Interviewer: Which surface of the target does the binder cover? The target is the UPF0102 protein HC816_08590 from Cyanophyceae, or possibly one domain of it.

The target sequence: MSHSFSRAELGQLGEQLVADWLIQQGWQILHRRWRCRWGELDLIAYQGANTSPESQQLSFVEVKTRSRGSWDQNGLLSITAAKQDKLWQSARLFLAQSPDLAEYPCRFDVALVSCRSSINHSAQKPQLSLQDYIVGAFS

The starting design, a 73-residue minibinder: MYERLKRFFSERLKERGIEIEEGSPEERMYLETLEIMAEAAPNFEKTDELFDKYFKIFLKLRRMFLKRLRRRQ

Structure prediction before any mutation:
């Protein structure tokens, strides 16, 4: 009987994959799963320490992990207005608490991660890949 | 803390000619932001410099809020 991963475990693995990818792109991960009373921000990332001032950027990244490996071309439509409002309220709290970071431009990005089962049925980790990274997905 | 921060903000808004209409979505945003900042403030002893820094952040957040509000019209 093979091991199966819970939705929570797959979510964590997806977030880890995106965080690693962002680091490879030159971002610093400031926070993972930053919680407040209005919700949770999956990743908070910063870029600009080693670049020009106009490249300084704060990004709130929502990570969406889906099983089966196929992806809806309208992945942005799965983020409801209510969810966007909660993410915005959480970002406002973070910025209000972080005066030095609040001076940087900020945006909301969405990372789409697919999860596929191994063809050779085994106890190994599921196969995850970054399918798309949507810059400024909403505002 | 909340009342001190609110009084400071009210004075700075008046100086800039910014009026926030009672009962408006902007007022709700303003009062929520004050609550967040008052809760988050790390020190019980405050200076005008700290309050002014929070006010500048509020102005940025207000600008972003108003931009989002207009998109929903």
């Amino acid at each position: 009987m093979s091991h199966s991963f819970s939705r929570a475990e797959l979510g964590q693995l997806g977030e880890q994959l995106v965080a690693d990818w962002l680091i490879q792109q030159g971002w610093q991960i400031l926070h993972r799963r930053w919680r407040c009373r209005w919700g949770e921000l999956d990743l908070i990332a910063y870029q600009g320490a080693n670049t020009s001032p106009e490249s300084q950027q704060l990004s709130f990244v929502e990570v969406k992990t889906r099983s089966r490996g196929s992806w809806d071309q309208n992945g942005l439509l799965s983020i409801t207005a209510a969810k966007q409002d909660k993410l915005w309220q959480s970002a406002r709290l973070f910025l209000a608490q972080s005066p030095d970071l609040a001076e940087y431009p900020c945006r909301f990005d969405v990372a789409l991660v697919s999860c596929r089962s191994s063809i050779n049925h085994s106890a190994q980790k599921p196969q995850l890949s970054l399918q798309d990274y949507i810059v400024g997905a909403f505002s | 803390m909340y009342e001190r921060l609110k009084r400071f903000f009210s004075e700075r808004l008046k100086e800039r000619g910014i009026e926030i209409e009672e009962g408006s979505p902007e007022e709700r945003m303003y009062l929520e932001t004050l609550e967040i900042m008052a809760e988050a403030a790390p020190n019980f002893e405050k200076t005008d410099e700290l309050f002014d820094k929070y006010f500048k952040i509020f102005l940025k957040l207000r600008r972003m809020f108003l931009k989002r509000l207009r998109r929903r019209q």

Designer: The binder's second and third helices lie against a target helix bearing D85, W88, R92, L93, L95 and A96, and the following loop with P99, D100 and A102. They also reach the target's R37, W38 and terminal S139. All structures and binding outcomes here are computed, with nothing measured in a laboratory.

Interviewer: The first trial makes K56Q/R68H in the binder's third helix. What happens?

Designer: It gives a predicted loss. The binder's R68 forms a salt bridge with the target's D85 and a hydrogen bond to the S139 backbone. Histidine, shorter and mostly neutral, instead hydrogen-bonds to D85 and rests on W88. Position 56 makes no lasting contact either way. The missing salt bridge may matter, but the substitutions are not separated.

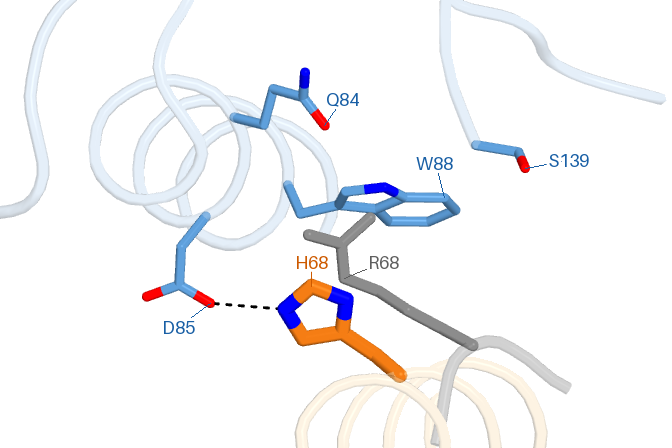
R68H near the target's Q84, D85, W88 and S139, with the old side chain gray, the new one orange and target residues blue. Only one of the repeated predictions is pictured each time, with dashes for its possible hydrogen bonds; a bond that most other predictions lack is treated as absent in the text.

Interviewer: What about K53E, in the same helix?

Designer: The predicted loss is large. The binder's lysine lies against the target's P99 and pairs with D100. With glutamate, the binder cannot be placed reliably. Putting a negative charge beside D100 probably turns attraction into repulsion.

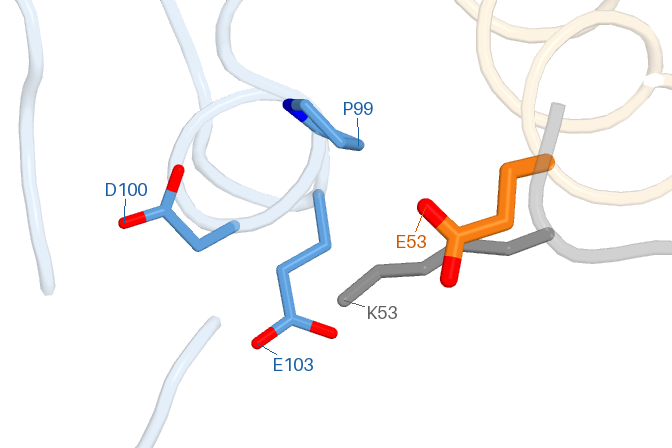
K53E beside the target's P99, D100 and E103.

Interviewer: And K53S/Y54D?

Designer: Another large predicted loss, again without a dependable binding position. Serine cannot replace the salt bridge to the target's D100, which suggests that avoiding repulsion is not enough. However, aspartate also puts a charge where the binder's Y54 grazes the target's A96, so either substitution could be responsible.

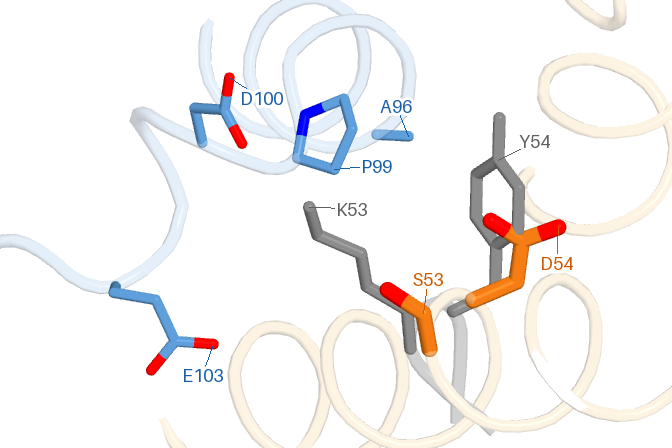
K53S/Y54D with the target's A96, P99, D100 and E103.

Interviewer: How does M29F/K56Q fare?

Designer: It brings a predicted gain and becomes the best design so far. In the second helix, phenylalanine leans on the target's R92 as methionine did, while Q56 has no stable partner. The binder shifts: its E32 picks up contacts with Q89 and R92, while M37 leaves A96, R71 leaves S139 and R72 leaves D85. A rigid ring may seat the helix differently, though the credit belongs to the pair.

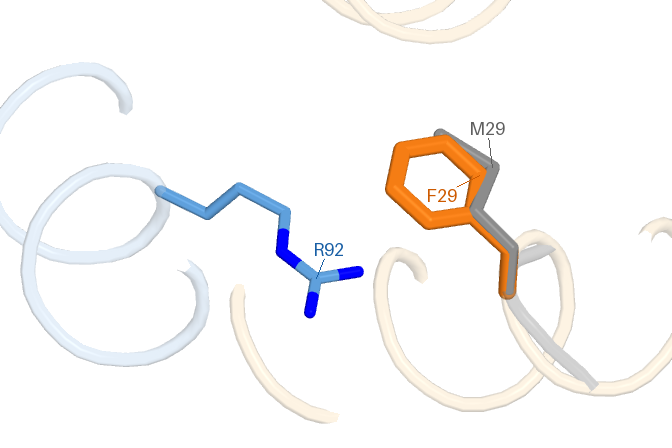
M29F at the target's R92, with the old binder laid onto the new pose.

Interviewer: What does Y54L do on top of that?

Designer: It yields a further predicted gain and is carried forward. In the shifted arrangement, tyrosine rests on the target's A96 and hydrogen-bonds to its backbone, whereas leucine only brushes A96 and P99. Yet the binder's M37 now reaches A96, L50 reaches P99 and K53 reaches A102, although contacts with Q89 disappear. The smaller nonpolar side chain may let its neighbours settle closer.

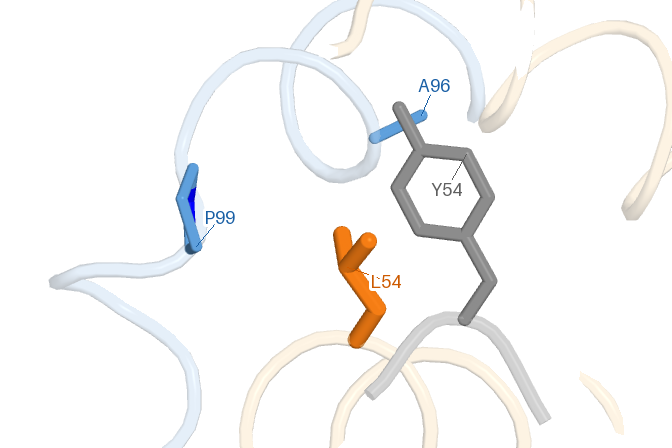
Y54L near the target's A96 and P99.

Interviewer: What comes of L50V/L54S?

Designer: A large loss is predicted. The binder's L50 covers the target's P99, with L54 lightly touching nearby, and neither replacement holds a contact. K53 also comes away from A102. Valine is shorter and serine is small and polar, so together they probably leave this nonpolar patch poorly covered.

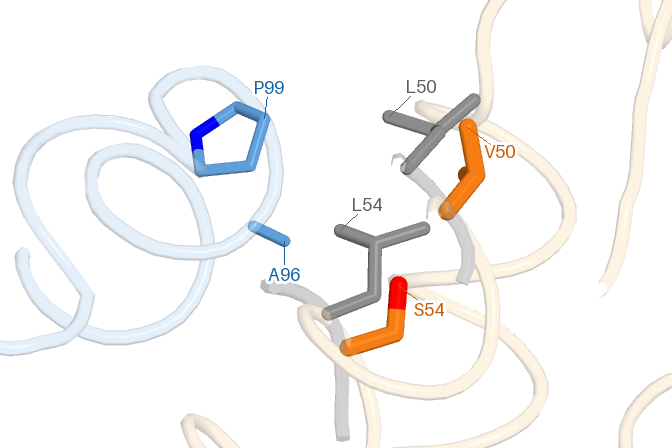
L50V/L54S beside the target's A96 and P99.

Interviewer: And E32K, in the second helix?

Designer: That carries a large predicted loss. The binder's glutamate lies along the target's R92 and forms a salt bridge with it, while lysine turns to W38. L54 gains packing on A96, but A40 loses the target's Q97 and F65 loses W88. A positive charge seems poorly suited to a place beside arginine.

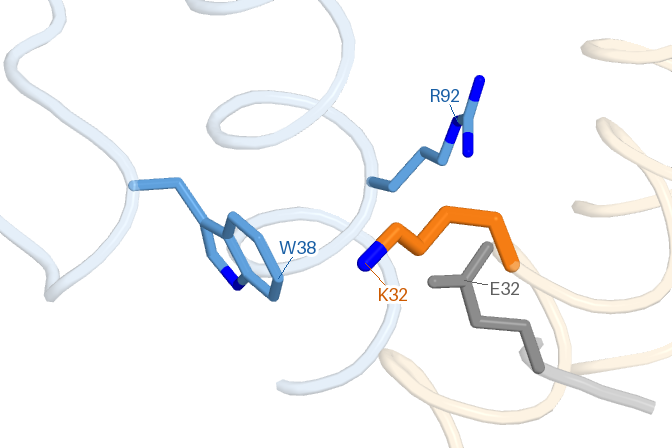
E32K with the target's W38 and R92.

Interviewer: How about L61T, in the third helix?

Designer: Predicted binding is essentially unchanged, so leucine stays. It touches the target's R92, and threonine touches both R92 and W88. Elsewhere, the binder's E32 regains Q89 and E35 pairs with R37, while contacts with A96, Q97 and A102 drop away. These exchanges may roughly cancel.

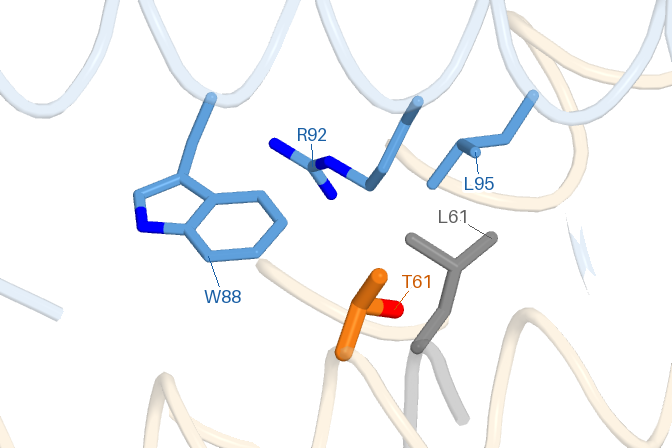
L61T among the target's W88, R92 and L95.

Interviewer: What follows from L50F/I57K?

Designer: The result is a large predicted loss, with no reliable placement of the binder. Its I57 normally nestles among the target's L95, P99 and A102, where burying a charged lysine would be costly. Phenylalanine could also crowd P99, which L50 covers. Their separate effects are unknown.

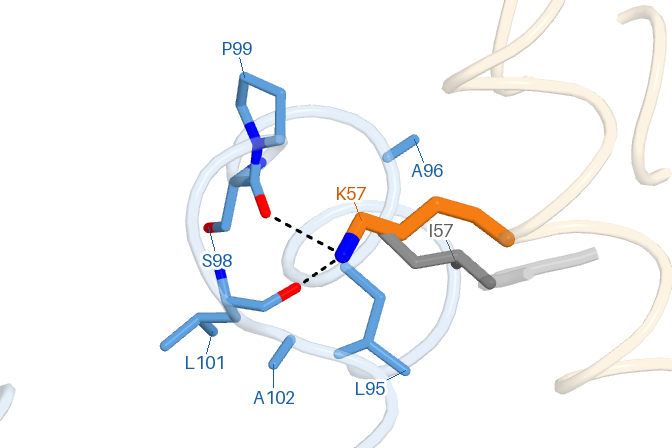
I57K with the target's L95, A96, P99 and A102.

Interviewer: Now take I36T/K60N, one substitution in each contacting helix.

Designer: The pair earns a predicted gain and becomes the best design so far. Threonine keeps isoleucine's contacts with the target's R92 and L93 but releases W38. Asparagine keeps lysine's hydrogen bond to the A102 backbone, giving up Y104 and C106. Meanwhile, the binder's A40 meets A96 and Q56 meets A102. Shorter side chains may allow a closer fit, but neither substitution can be credited alone.

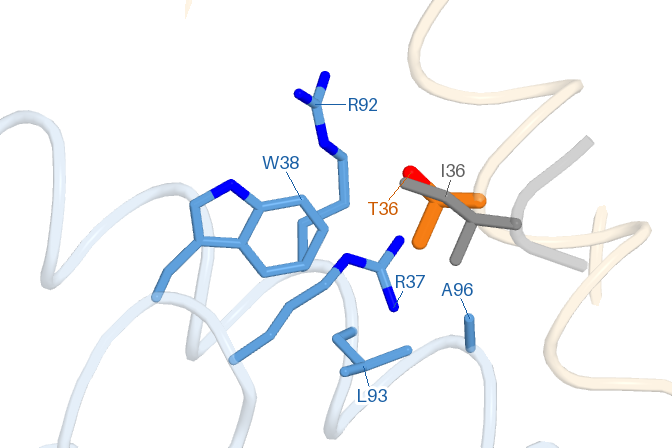
I36T near the target's W38, R92, L93 and A96.

Interviewer: What happens with T36I/R68H?

Designer: There is little predicted change, and the pair is not kept. Restoring isoleucine recovers the target's W38. Histidine gives up arginine's contacts with D85, W88 and S139, instead lying against F138 and hydrogen-bonding to its backbone. The binder's F29 engages R92 and R71 bonds to the G136 backbone, while I57 leaves P99 and L61 leaves W88. The new contacts may offset the lost ones.

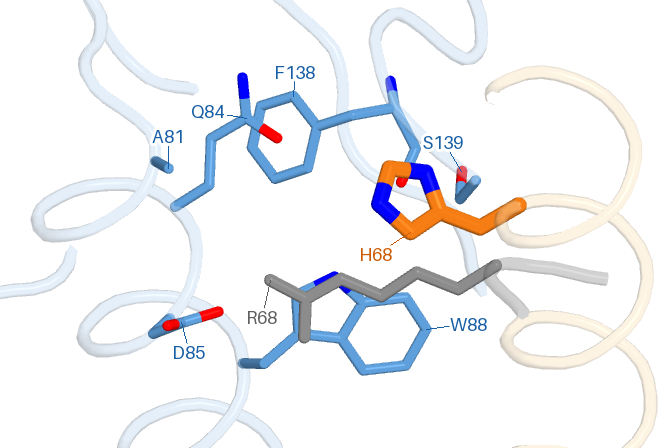
R68H with the target's D85, W88, F138 and S139.

Interviewer: And A40V/R68H?

Designer: Again the prediction is about level, so the best design so far stands. Valine touches the target's A96 and Q97, just as alanine does. Histidine loses D85 and S139 but sits against W88 and F138, while the binder's M64 reaches R107 and S139. So the salt bridge from position 68 looks replaceable in these combinations, and its absence does not by itself explain the first trial.

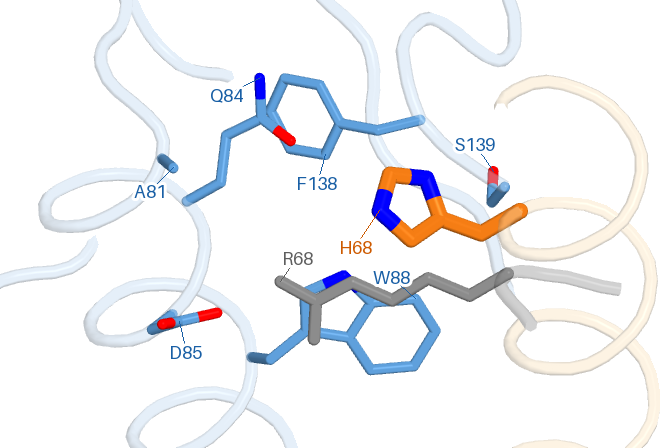
R68H beside the target's Q84, D85, W88 and F138.

Interviewer: What is the effect of M64R, in the third helix?

Designer: Predicted binding takes a large loss. The binder's methionine fits against the target's W88, C106 and F108, and arginine retains only W88. The second helix is disturbed too, with T33 and T36 leaving R92 and E39 losing its salt bridge to R37. This hydrophobic site probably suits a flexible, uncharged chain much better than a charge that needs water.

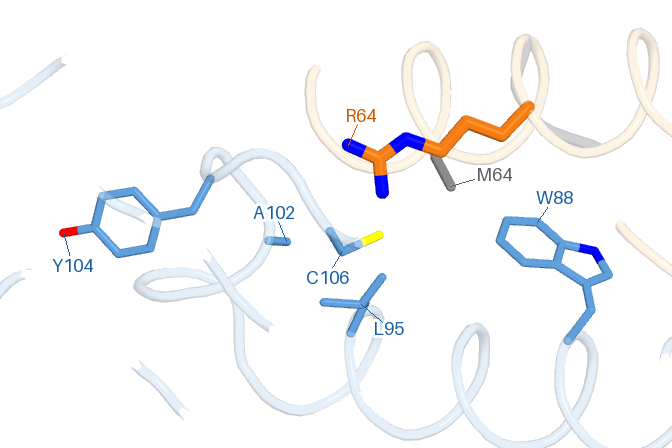
M64R near the target's W88, L95 and C106, with the old binder laid onto the new pose.

Interviewer: How does I57F/R71Y turn out?

Designer: As a large predicted loss. Phenylalanine keeps the target's L95 and A102 and adds R92 and A96, but loses P99. The binder's K53 and Q56 also lose their packing against that loop, so the ring may be wedging it away. Tyrosine, meanwhile, drops R71's hydrogen bond to S139 and finds no regular partner, which could contribute.

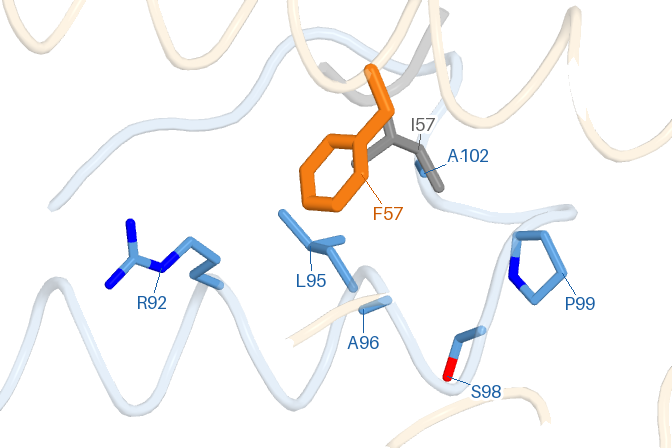
I57F among the target's R92, L95, A96, P99 and A102.

Interviewer: What about E26A, in the second helix?

Designer: The prediction hardly moves, and glutamate stays. Neither side chain has a persistent contact with the target, which fits a position contributing little to the interface.

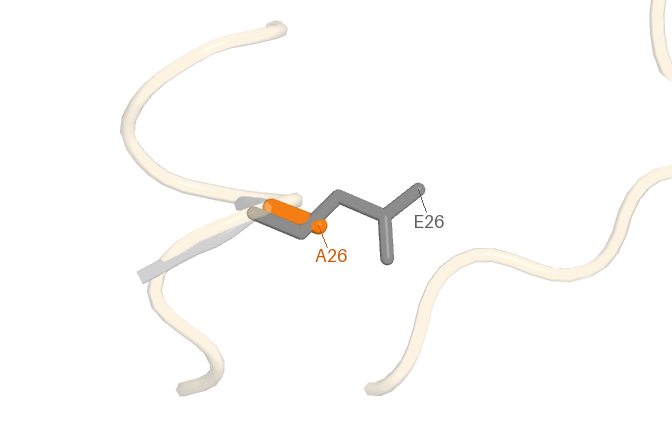
E26A, with no target residue close enough to be drawn.

Interviewer: And F29M/D52E?

Designer: No appreciable change is predicted, so neither is adopted. By now the binder's F29 rests on the target's W88. Methionine does likewise, and its backbone hydrogen-bonds to R92, although T36 loses R92 and E39 loses R37. Position 52 stays clear of the target with either acid. The ring at 29 therefore seems dispensable in this setting, despite belonging to an earlier predicted gain.

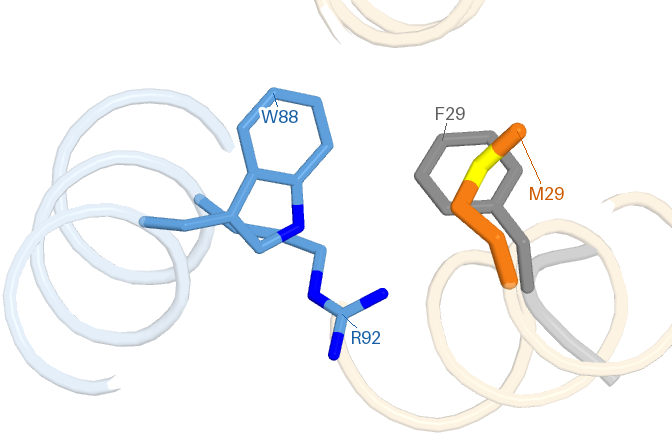
F29M with the target's W88 and R92.

Interviewer: What does K53R/L61I give?

Designer: A large predicted loss, although both substitutions are conservative. Arginine keeps the target's P99 and the D100 salt bridge, losing A102. Isoleucine touches W88, R92 and L95, as leucine does here. The binder's T36 leaves R92 and A40 leaves A96. These modest changes do not explain the size of the loss, and branching near the backbone is a doubtful cause, since threonine is tolerated at 61.

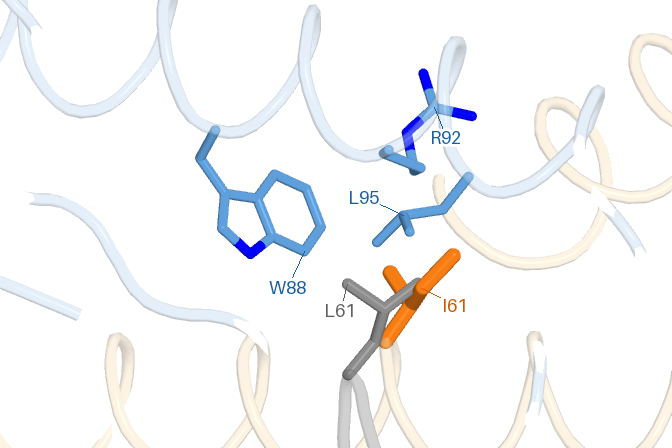
L61I against the target's W88, R92 and L95.

Interviewer: Which design is best overall?

Designer: The one carrying M29F/I36T/Y54L/K56Q/K60N. It shows a large predicted gain over the start, and its interface is modelled with confidence.

Its sequence: MYERLKRFFSERLKERGIEIEEGSPEERFYLETLETMAEAAPNFEKTDELFDKLFQIFLNLRRMFLKRLRRRQ

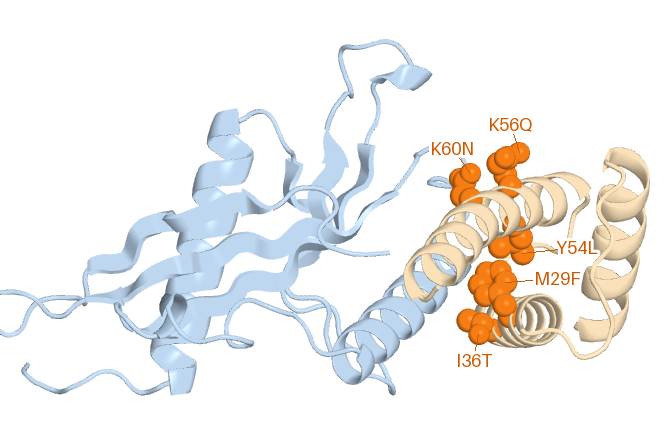
The final complex, with the target pale blue, the binder pale orange and side chains that differ from the start as orange spheres.

Interviewer: So what does this target want from a binder?

Designer: The predictions favor a nonpolar centre flanked by matching charges. The binder's M64 suits the target's W88, C106 and F108, while I57 fits among L95, P99 and A102. Leucines at 50 and 54 suit the patch around P99 and A96, though the evidence at 50 and 57 comes from paired substitutions. Around that centre, they favor lysine at binder position 53 facing the target's D100, and glutamate at 32 facing R92. The compact polar pair T36 and N60 is favored together.

There appears to be more freedom at binder positions 26, 29, 40 and 52, and 61 accepts threonine. R68 pairs with the target's D85, though histidine can substitute in some combinations. The predictions argue against reversing the charge at 32 or 53, or introducing one at 64. They also caution against a charge or large ring at 57, against trimming 50 and 54 together, and against assuming that a conservative pair such as K53R/L61I is harmless.